Substitutions in a minibinder against an aphid oligoribonuclease

The target is a probable oligoribonuclease from Aphidomorpha.

Target sequence: MLKFNNLITKLKPINKLNFRRKMSITINPKRHEHNIVWFDGEMTGLDYNRHALIEAAIIITDKNLNILAESPNIIIHQSDEVLENMEDWPKKQHALSGLTENVRKSNISIEQADQILYEFIKPFTPKGFCPLAGNSIYMDRTFIRKYMPKLESHLSYRLIDVSTLKELFKRWKPEVHNAAPKKSFQHRALDDIKESVEELKYYKNCLKL

Starting binder sequence: MTEEEQKARILELFGQVVETVRRLYPGNDAYIEDVREKAEEFAREGSLEVTILLLTAVLRAVQ

Folding the sequences together gives this model.
């Protein structure tokens, strides 16, 4: 089998040190401790002890909610046994969307997805500073903690959960809650993340920030 | 995509990463080397498709 490294090493002149140690943190002018790591995952159910991640994506924003970068949408392989044991609602929804078949065909393991997403966020985020964000993001965090240790170790332990503001406006200002941007439930993970970012922008504007 | 097309895509993507990092973040060849090592690791353990996905994610991060 042809070795991949032989093809890559001939692309550009690079200092060829066979055993490069720990690399330095890349200086990126977009890198900032206040950047926000937006995540959305699709799962086979809500119990991180029994269920699995099957799709994930990340968007990075700055503190003002400007999108800095979007990851690829990553479809994560799971066995037929895992897919057969889905809860009834996600089983029906993912079959209808075609996600289940794409998961079956995917060559991407959960460990590879962890590494890919970690490499994606690393240029933007100093280790331990940037919070995970989304709607009901605590649920996603439980799966990240169990299955994506590289990503988990790089994030702040803190969350920016848009659903907290949703619940507060529902109670304190129902007219603001009722006028919030409508959600689509047929989009891929990246589209769902963009909707969460727009929802937070909406609340930010309502708070005159 | 054939295996030959996948290899060509990988070389193209990695070349874009190298060009982009050297242009925007001069002095960071160590990062380029780390990306190369990760891509080699993925190629040993997975398909060329997975390697394409890694390099796509890296390129989006540095552009």
């Amino acid at each position: 089998m042809l070795k991949f490294n032989n093809l890559i090493t001939k692309l550009k002149p690079i200092n060829k040190l066979n055993f490069r140690r720990k690399m330095s943190i890349t200086i990126n002018p977009k890198r900032h401790e206040h950047n926000i790591v937006w995540f959305d995952g699709e799962m086979t159910g809500l119990d991180y002890n029994r269920h699995a991640l099957i799709e994930a994506a990340i968007i990075i924003t700055d503190k003002n909610l400007n999108i800095l970068a979007e990851s690829p949408n990553i479809i994560i392989h799971q066995s037929d046994e895992v897919l057969e044991n889905m809860e009834d609602w996600p089983k029906k929804q993912h079959a209808l969307s075609g996600l289940t078949e794409n998961v079956r065909k995917s060559n991407i393991s959960i460990e590879q997805a962890d590494q890919i997403l970690y490499e994606f966020i690393k240029p933007f985020t100093p280790k331990g500073f940037c919070p995970l964000a989304g709607n009901s993001i605590y649920m996603d965090r439980t799966f990240i903690r169990k299955y994506m240790p590289k990503l988990e170790s790089h994030l702040s332990y803190r969350l920016i959960d848009v659903s907290t503001l949703k619940e507060l406006f529902k109670r304190w200002k129902p007219e603001v809650h009722n006028a919030a941007p409508k959600k689509s439930f047929q989009h891929r993970a990246l589209d769902d993340i963009k909707e969460s970012v727009e929802e937070l922008k909406y609340y930010k504007n309502c708070l005159k920030l | 995509m054939t295996e030959e097309e996948q290899k060509a895509r990988i070389l193209e993507l990695f070349g874009q990463v190298v060009e982009t990092v050297r242009r925007l973040y001069p002095g960071n060849d160590a990062y380029i080397e780390d990306v190369r090592e990760k891509a080699e690791e993925f190629a040993r353990e997975g398909s060329l498709e997975v390697t394409i996905l890694l390099l796509t994610a890296v390129l989006r991060a540095v552009q």

Every structure and binding outcome described here is a computer prediction, not a measurement.

1. The starting binder serves as the template, the design against which a variant is judged. Its V50, on helix 3, rests against target N107, I108 and Q112. Does V50M undermine what the template already does well? Prediction: Yes, it undermines it severely. The model finds no reliable placement for the binder, possibly because the longer methionine cannot fit between the two surfaces. The template keeps V50.

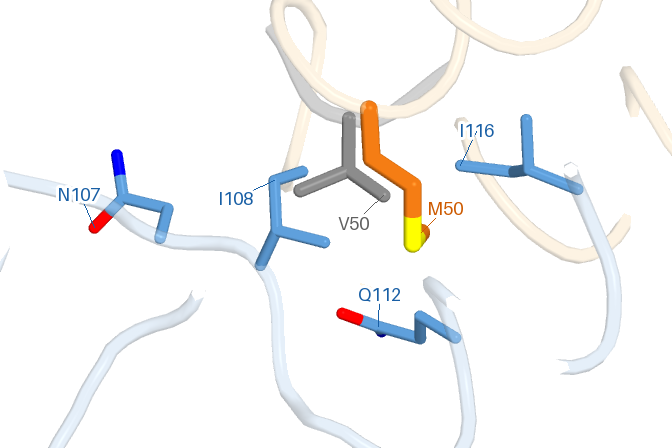
V50M beside target N107, I108, Q112 and I116, with the old side chain in gray, the new one in orange and target residues in blue. In every panel, a dashed line is a polar contact in that particular model; the text goes by what most predictions agree on, which may be fewer bonds.

2. On binder helix 2, Y31 grazes target M23 and P123, while A43 sits against target F4. What is the consequence of Y31F+A43L for target engagement? Prediction: Probably weaker engagement. No convincing complex emerges. Leucine may crowd target F4, or the tyrosine hydroxyl may be missed, but the two effects cannot be separated. Neither substitution is kept.

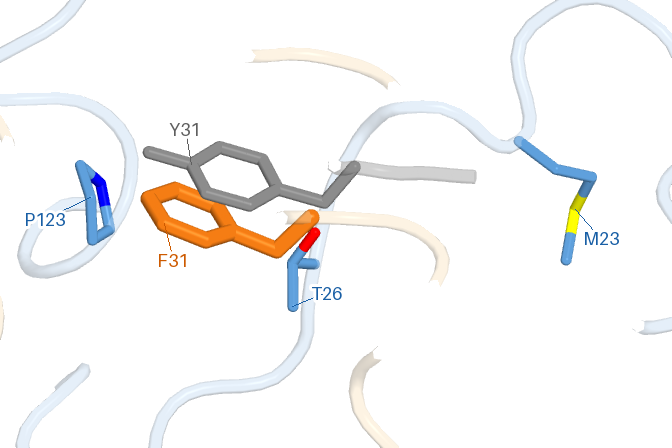
Y31F with target M23, T26 and P123.

3. Binder E37, on helix 2, only brushes target N18, and binder A61, on helix 3, lies against target F120. In the computational model, does E37R+A61T tighten or loosen the complex? Prediction: It loosens the complex greatly. The binder's position becomes uncertain. Either the charge reversal or a branched, polar threonine beside the target's aromatic ring could be responsible. The template stands.

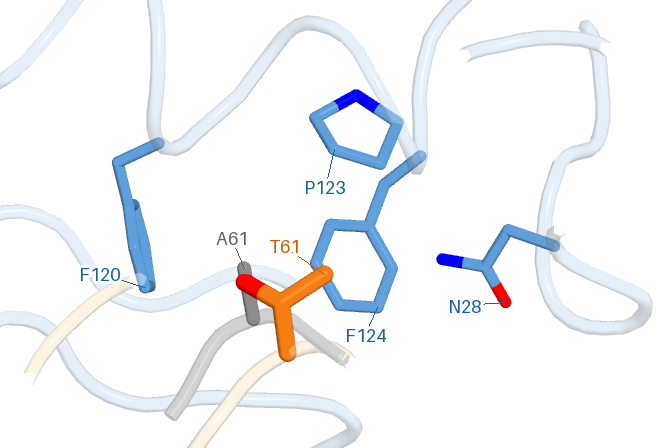
A61T with target N28, F120, P123 and F124.

4. F14, on binder helix 1, meets target I8 and L11, and Y25, in the following loop, meets target N28 and P29. Is F14V+Y25S tolerated without loss of affinity? Prediction: No, modelled affinity is lost. There is no dependable structure to inspect. Both substitutions remove an aromatic ring, so a loss of packing surface at either site is plausible. The template retains both rings.

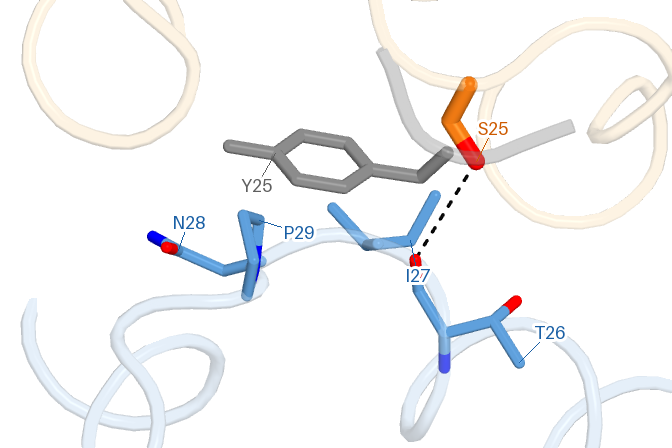
Y25S with target T26, I27, N28 and P29.

5. Binder A61 presents just a methyl group to target F120. What does A61K, on its own, do to the interaction? Prediction: It loosens the interaction sharply. The model cannot settle on a bound arrangement. Together with the variant containing A61T, this suggests that the site suits a small, nonpolar side chain and has little room for a larger, polar one. A61 stays.

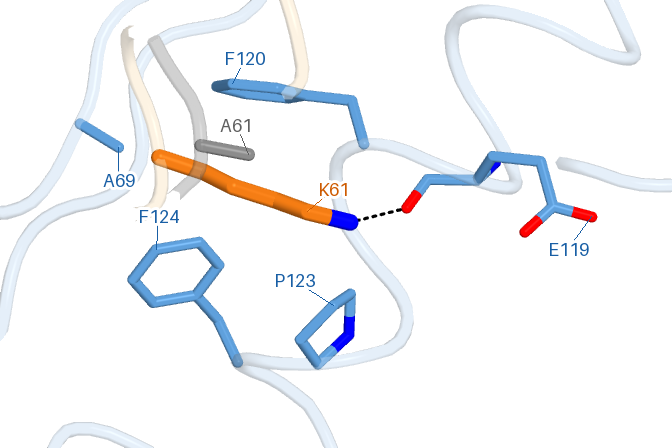
A61K with target A69, E119, F120, P123 and F124.

6. On binder helix 3, T51 lightly touches target F4, and L53 nestles among target P72, I74, I108 and I116. Does T51A+L53Q undermine what the template already does well? Prediction: No, it builds on it. A51 has no consistent partner, and Q53 holds on to target I74 and I108. The backbone of binder A61 gains a hydrogen bond to target N28, while binder D34 loses its salt bridge to target K122 and binder F42 leaves target I116. These mixed changes do not clearly explain the gain, and neither substitution can claim it alone. This variant becomes the template.

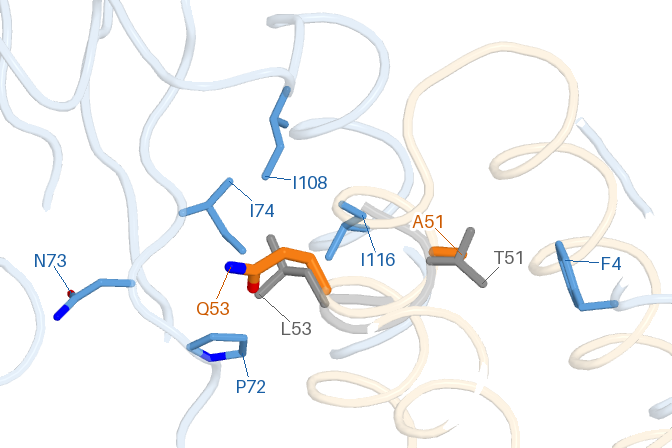
T51A+L53Q with target F4, P72, N73, I74, I108 and I116.

7. T56, on binder helix 3, leans on target P72. What follows from T56I for target engagement? Prediction: Probably much weaker engagement. The binder is no longer placed with confidence. Isoleucine replaces threonine's hydroxyl with an ethyl group, so the added bulk or the lost polarity may disturb the fit against this target loop. T56 is retained.

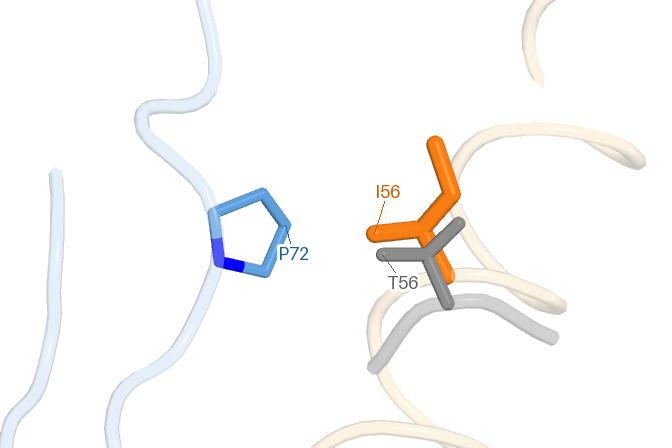
T56I with target P72.

8. D34, on binder helix 2, lies near target E119, which is also negatively charged. In the model, does D34L tighten or loosen the complex? Prediction: It loosens the complex by a wide margin. No trustworthy arrangement results, and the template's contacts do not explain why, since removing a repulsion would ordinarily help. Perhaps leucine is ill suited to the charged surroundings of target E119 and K122. The template keeps D34.

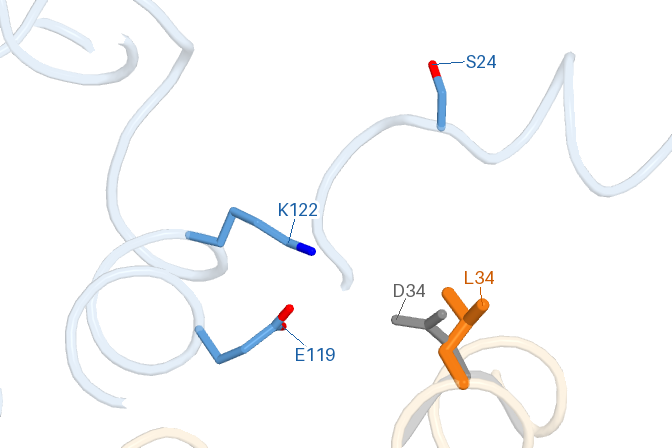
D34L with target S24, E119 and K122.

9. In the current template, binder V50 contacts target I108 and Q112. Is V50A tolerated without loss of affinity? Prediction: Yes, and computed affinity even improves greatly. A50 touches only target Q112, but contacts appear elsewhere: binder Y31 reaches target I25, binder F42 regains target I116, and binder E45 forms a hydrogen bond to target Q112. Given the poor result with methionine, a likely reading is that a smaller side chain here lets the surrounding surfaces seat more closely. V50A joins T51A+L53Q in the template.

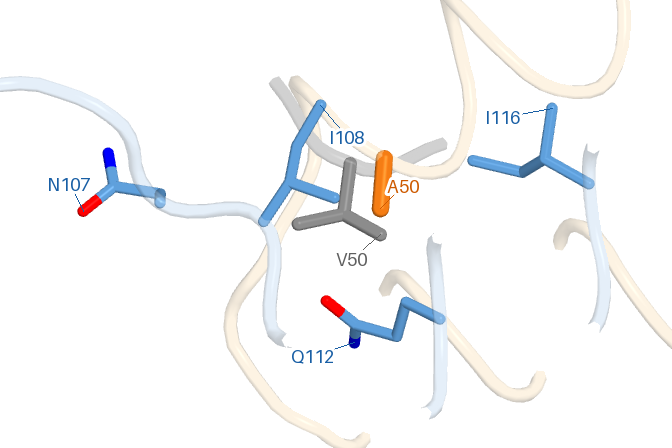
V50A with target N107, I108, Q112 and I116.

10. Binder R36, on helix 2, lies along target I8, and binder A57, on helix 3, touches target P72 and F120. What does R36I+A57I do to the interaction? Prediction: It loosens the interaction substantially. I36 still meets target I8, and I57 adds target S71 and I116 to its neighbours. However, binder Q53 loses contacts it makes in the current template: packing with target P72 and a hydrogen bond to the backbone of target N73. The bulkier I57 may wedge helix 3 away from that loop, although R36I could also contribute. Both are set aside.

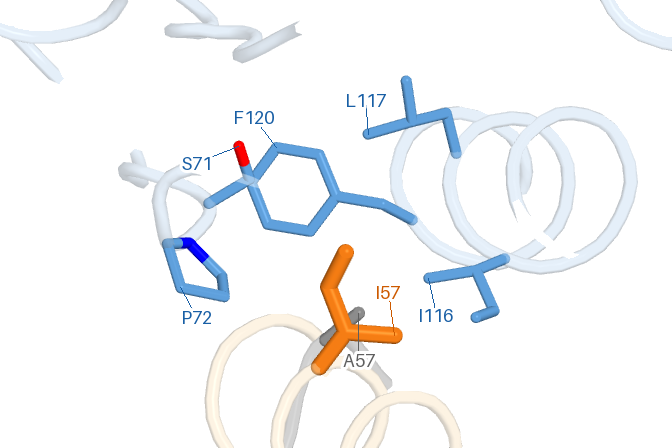
A57I with target S71, P72, I116, L117 and F120.

11. Binder L11, on helix 1, contacts target L7 and L11, while binder E40, on helix 2, contacts target F4 and I8. Does L11R+E40R undermine what the template does well? Prediction: No, it keeps pace. Neither arginine finds a lasting partner, the binder shifts, and binder Y31 parts from target I25. The original contacts at these two positions appear dispensable. With no clear gain, the template is unchanged.

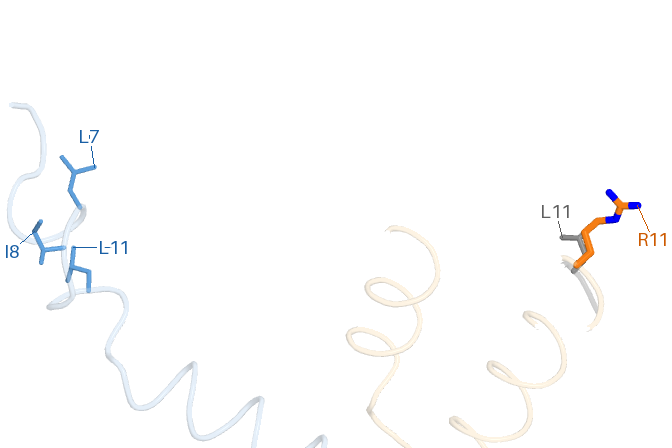
Binder substitution L11R with target L7, I8 and L11.

12. R22, on binder helix 1, skims target I14, and binder A50 sits against target Q112. What is the consequence of R22V+A50Q for target engagement? Prediction: Probably far weaker engagement. The model offers no credible complex. Glutamine returns bulk to position 50, which fits the crowding inferred from methionine and valine, though an effect of R22V cannot be excluded. Neither is carried forward.

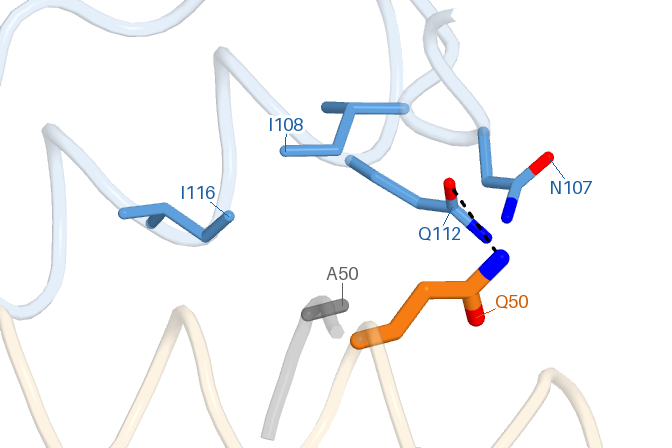
A50Q with target N107, I108, Q112 and I116.

13. E49, on binder helix 3, forms a hydrogen bond to the backbone of target N107 and touches target I108. In the model, does E49Y tighten or loosen the complex? Prediction: It loosens the complex. Y49 still touches target I108 but lacks the hydrogen bond, and neighbouring binder A50 loses contact with target Q112. Glutamate probably anchors this end of the helix in a way the ring cannot. E49 stays.

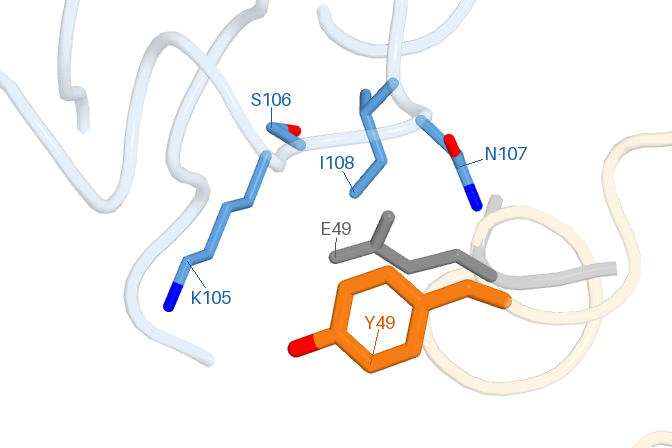
E49Y with target K105, S106, N107 and I108.

14. I10, on binder helix 1, rests on target F4. Is I10V tolerated without loss of affinity? Prediction: Yes, with expected affinity essentially unchanged. Valine is one carbon smaller but still reaches target F4, so it seems to supply enough nonpolar surface. The template keeps I10.

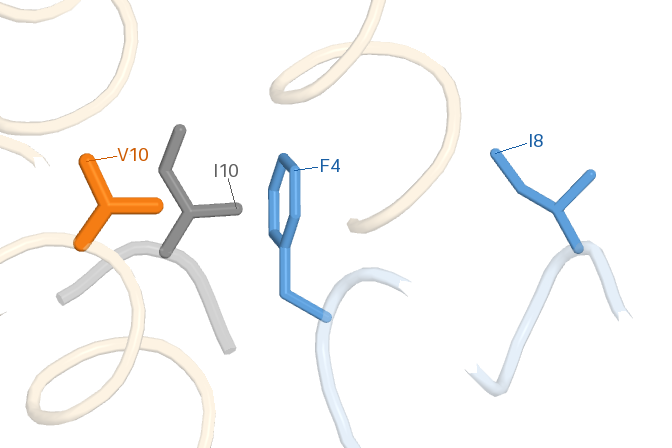
I10V with target F4 and I8.

15. On binder helix 2, E33 makes glancing contact with target P13 and I14. Binder K38 lies against target Q115 and E119, forming a salt bridge with the latter while close to the positive target K122. What does E33Y+K38A do to the interaction? Prediction: It loosens the interaction. Y33 spreads over target L11 through I14 and hydrogen bonds to the backbone of target K12, while A38 keeps only target Q115. Binder Y31 trades target I25 for K122, P123 and the backbone of E119, and binder Q53 lets go of target P72 and N73. The lost salt bridge and loop contacts may outweigh the additions, but neither substitution is tested alone. The template stands.

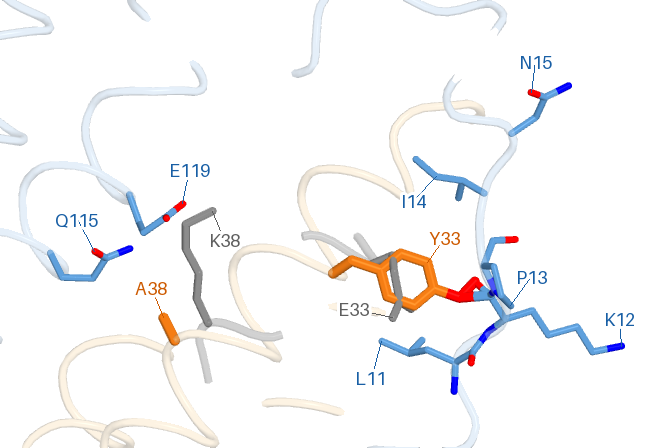
E33Y+K38A with target L11, K12, P13, I14, Q115 and E119.

16. Binder K7, on helix 1, touches target L7. Binder S47, in the loop before helix 3, sits against target N107 and hydrogen bonds to its backbone. Does K7R+S47N undermine what the template does well? Prediction: Yes, it undermines it. R7 has no stable contact. N47 keeps the links to target N107 and adds a hydrogen bond to target Q112, and binder E49 gains contacts with target N107. Yet binder Q53 again loses its hydrogen bond to target N73, which may signal a less favourable seating of helix 3. Either substitution could be the cause, and both are dropped.

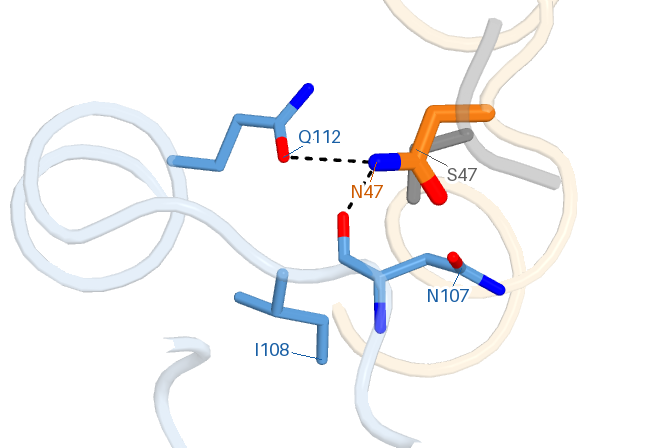
S47N with target N107, I108 and Q112.

17. Binder L11 lies against the nonpolar side chains of target L7 and L11. What does L11V mean for target engagement? Prediction: Probably no change in engagement. V11 makes no persistent contact, while binder E40 picks up target L7 and a hydrogen bond to the backbone of target I8. As in the variant with arginine here, the leucine seems unnecessary. The template remains as it is.

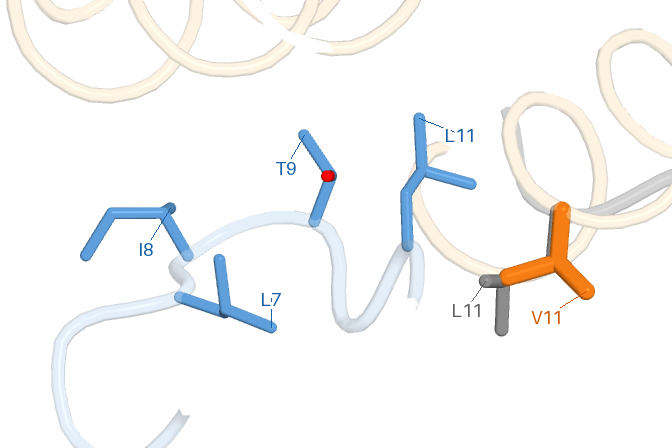
Binder substitution L11V with target L7, I8, T9 and L11.

18. Binder E40 extends from helix 2 to target F4 and I8. In the model, does E40D tighten or loosen the complex? Prediction: Neither; the modelled complex holds about as well as before. The shorter aspartate only grazes target I8, and binder E33 gains a hydrogen bond to the backbone of target I14. Along with the variant containing E40R, this suggests that neither length nor charge is critical here. E40 is kept.

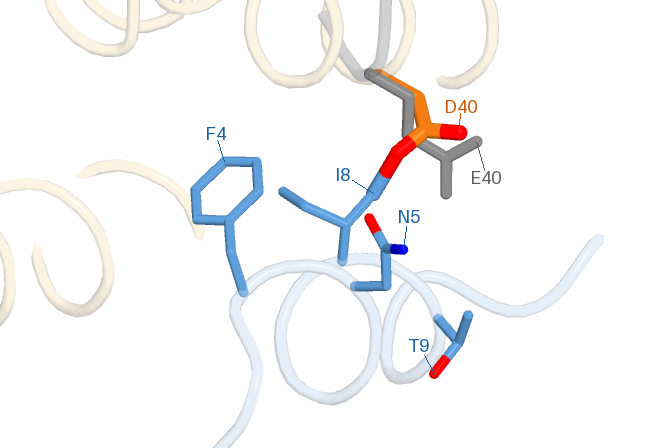
E40D with target F4, N5, I8 and T9.

The best design overall carries V50A+T51A+L53Q and is predicted to bind far better than the starting binder.

Final binder sequence: MTEEEQKARILELFGQVVETVRRLYPGNDAYIEDVREKAEEFAREGSLEAAIQLLTAVLRAVQ

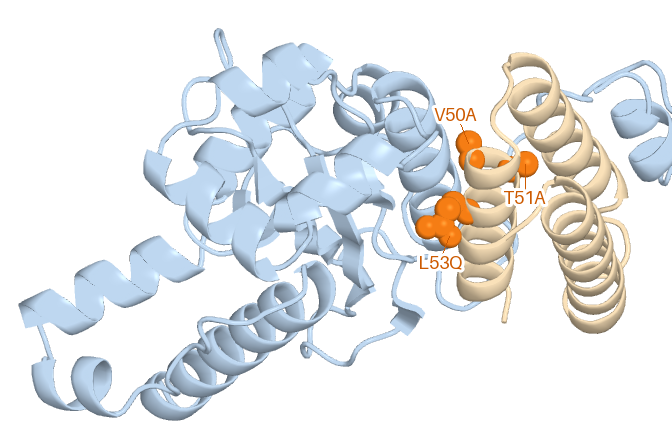
The whole final complex, with the target in pale blue, the binder in pale orange and the side chains that differ from the start as orange spheres.

The predictions favour a binder whose helix 3 lies close against target P72, I74, I108, Q112, I116 and F120. That appears to call for small side chains at binder positions 50, 57 and 61. The evidence is clearest at 50, where alanine outperforms valine and valine outperforms methionine. Alanine also beats lysine at 61, whereas the case at 57 rests on a paired substitution. Nearby, threonine is favoured over isoleucine at 56, and binder L54, never varied, supplies packing against target I116 and E119.

Around this core, the predictions favour polar residues. Binder S47 and E49 hydrogen bond to the backbone of target N107, binder Q53 to that of target N73, and binder R60 to that of target E70 and S71. On helix 2, K38 pairs with target E119, E45 bonds to target Q112, and F42 covers target Q112, Q115 and I116. Aspartate is preferred to leucine at binder position 34 despite the nearby like charge, and keeping binder F14 and Y25 aromatic is preferred to shrinking both. Binder positions 10, 11 and 40, which face the target's N-terminal segment, accept the substitutions tried.

The predictions argue against adding bulk to the contact face of helix 3 and against trading its polar anchors for extra contacts elsewhere. Every variant seen to lose the hydrogen bond between binder Q53 and target N73 fares worse, even though each gains other contacts.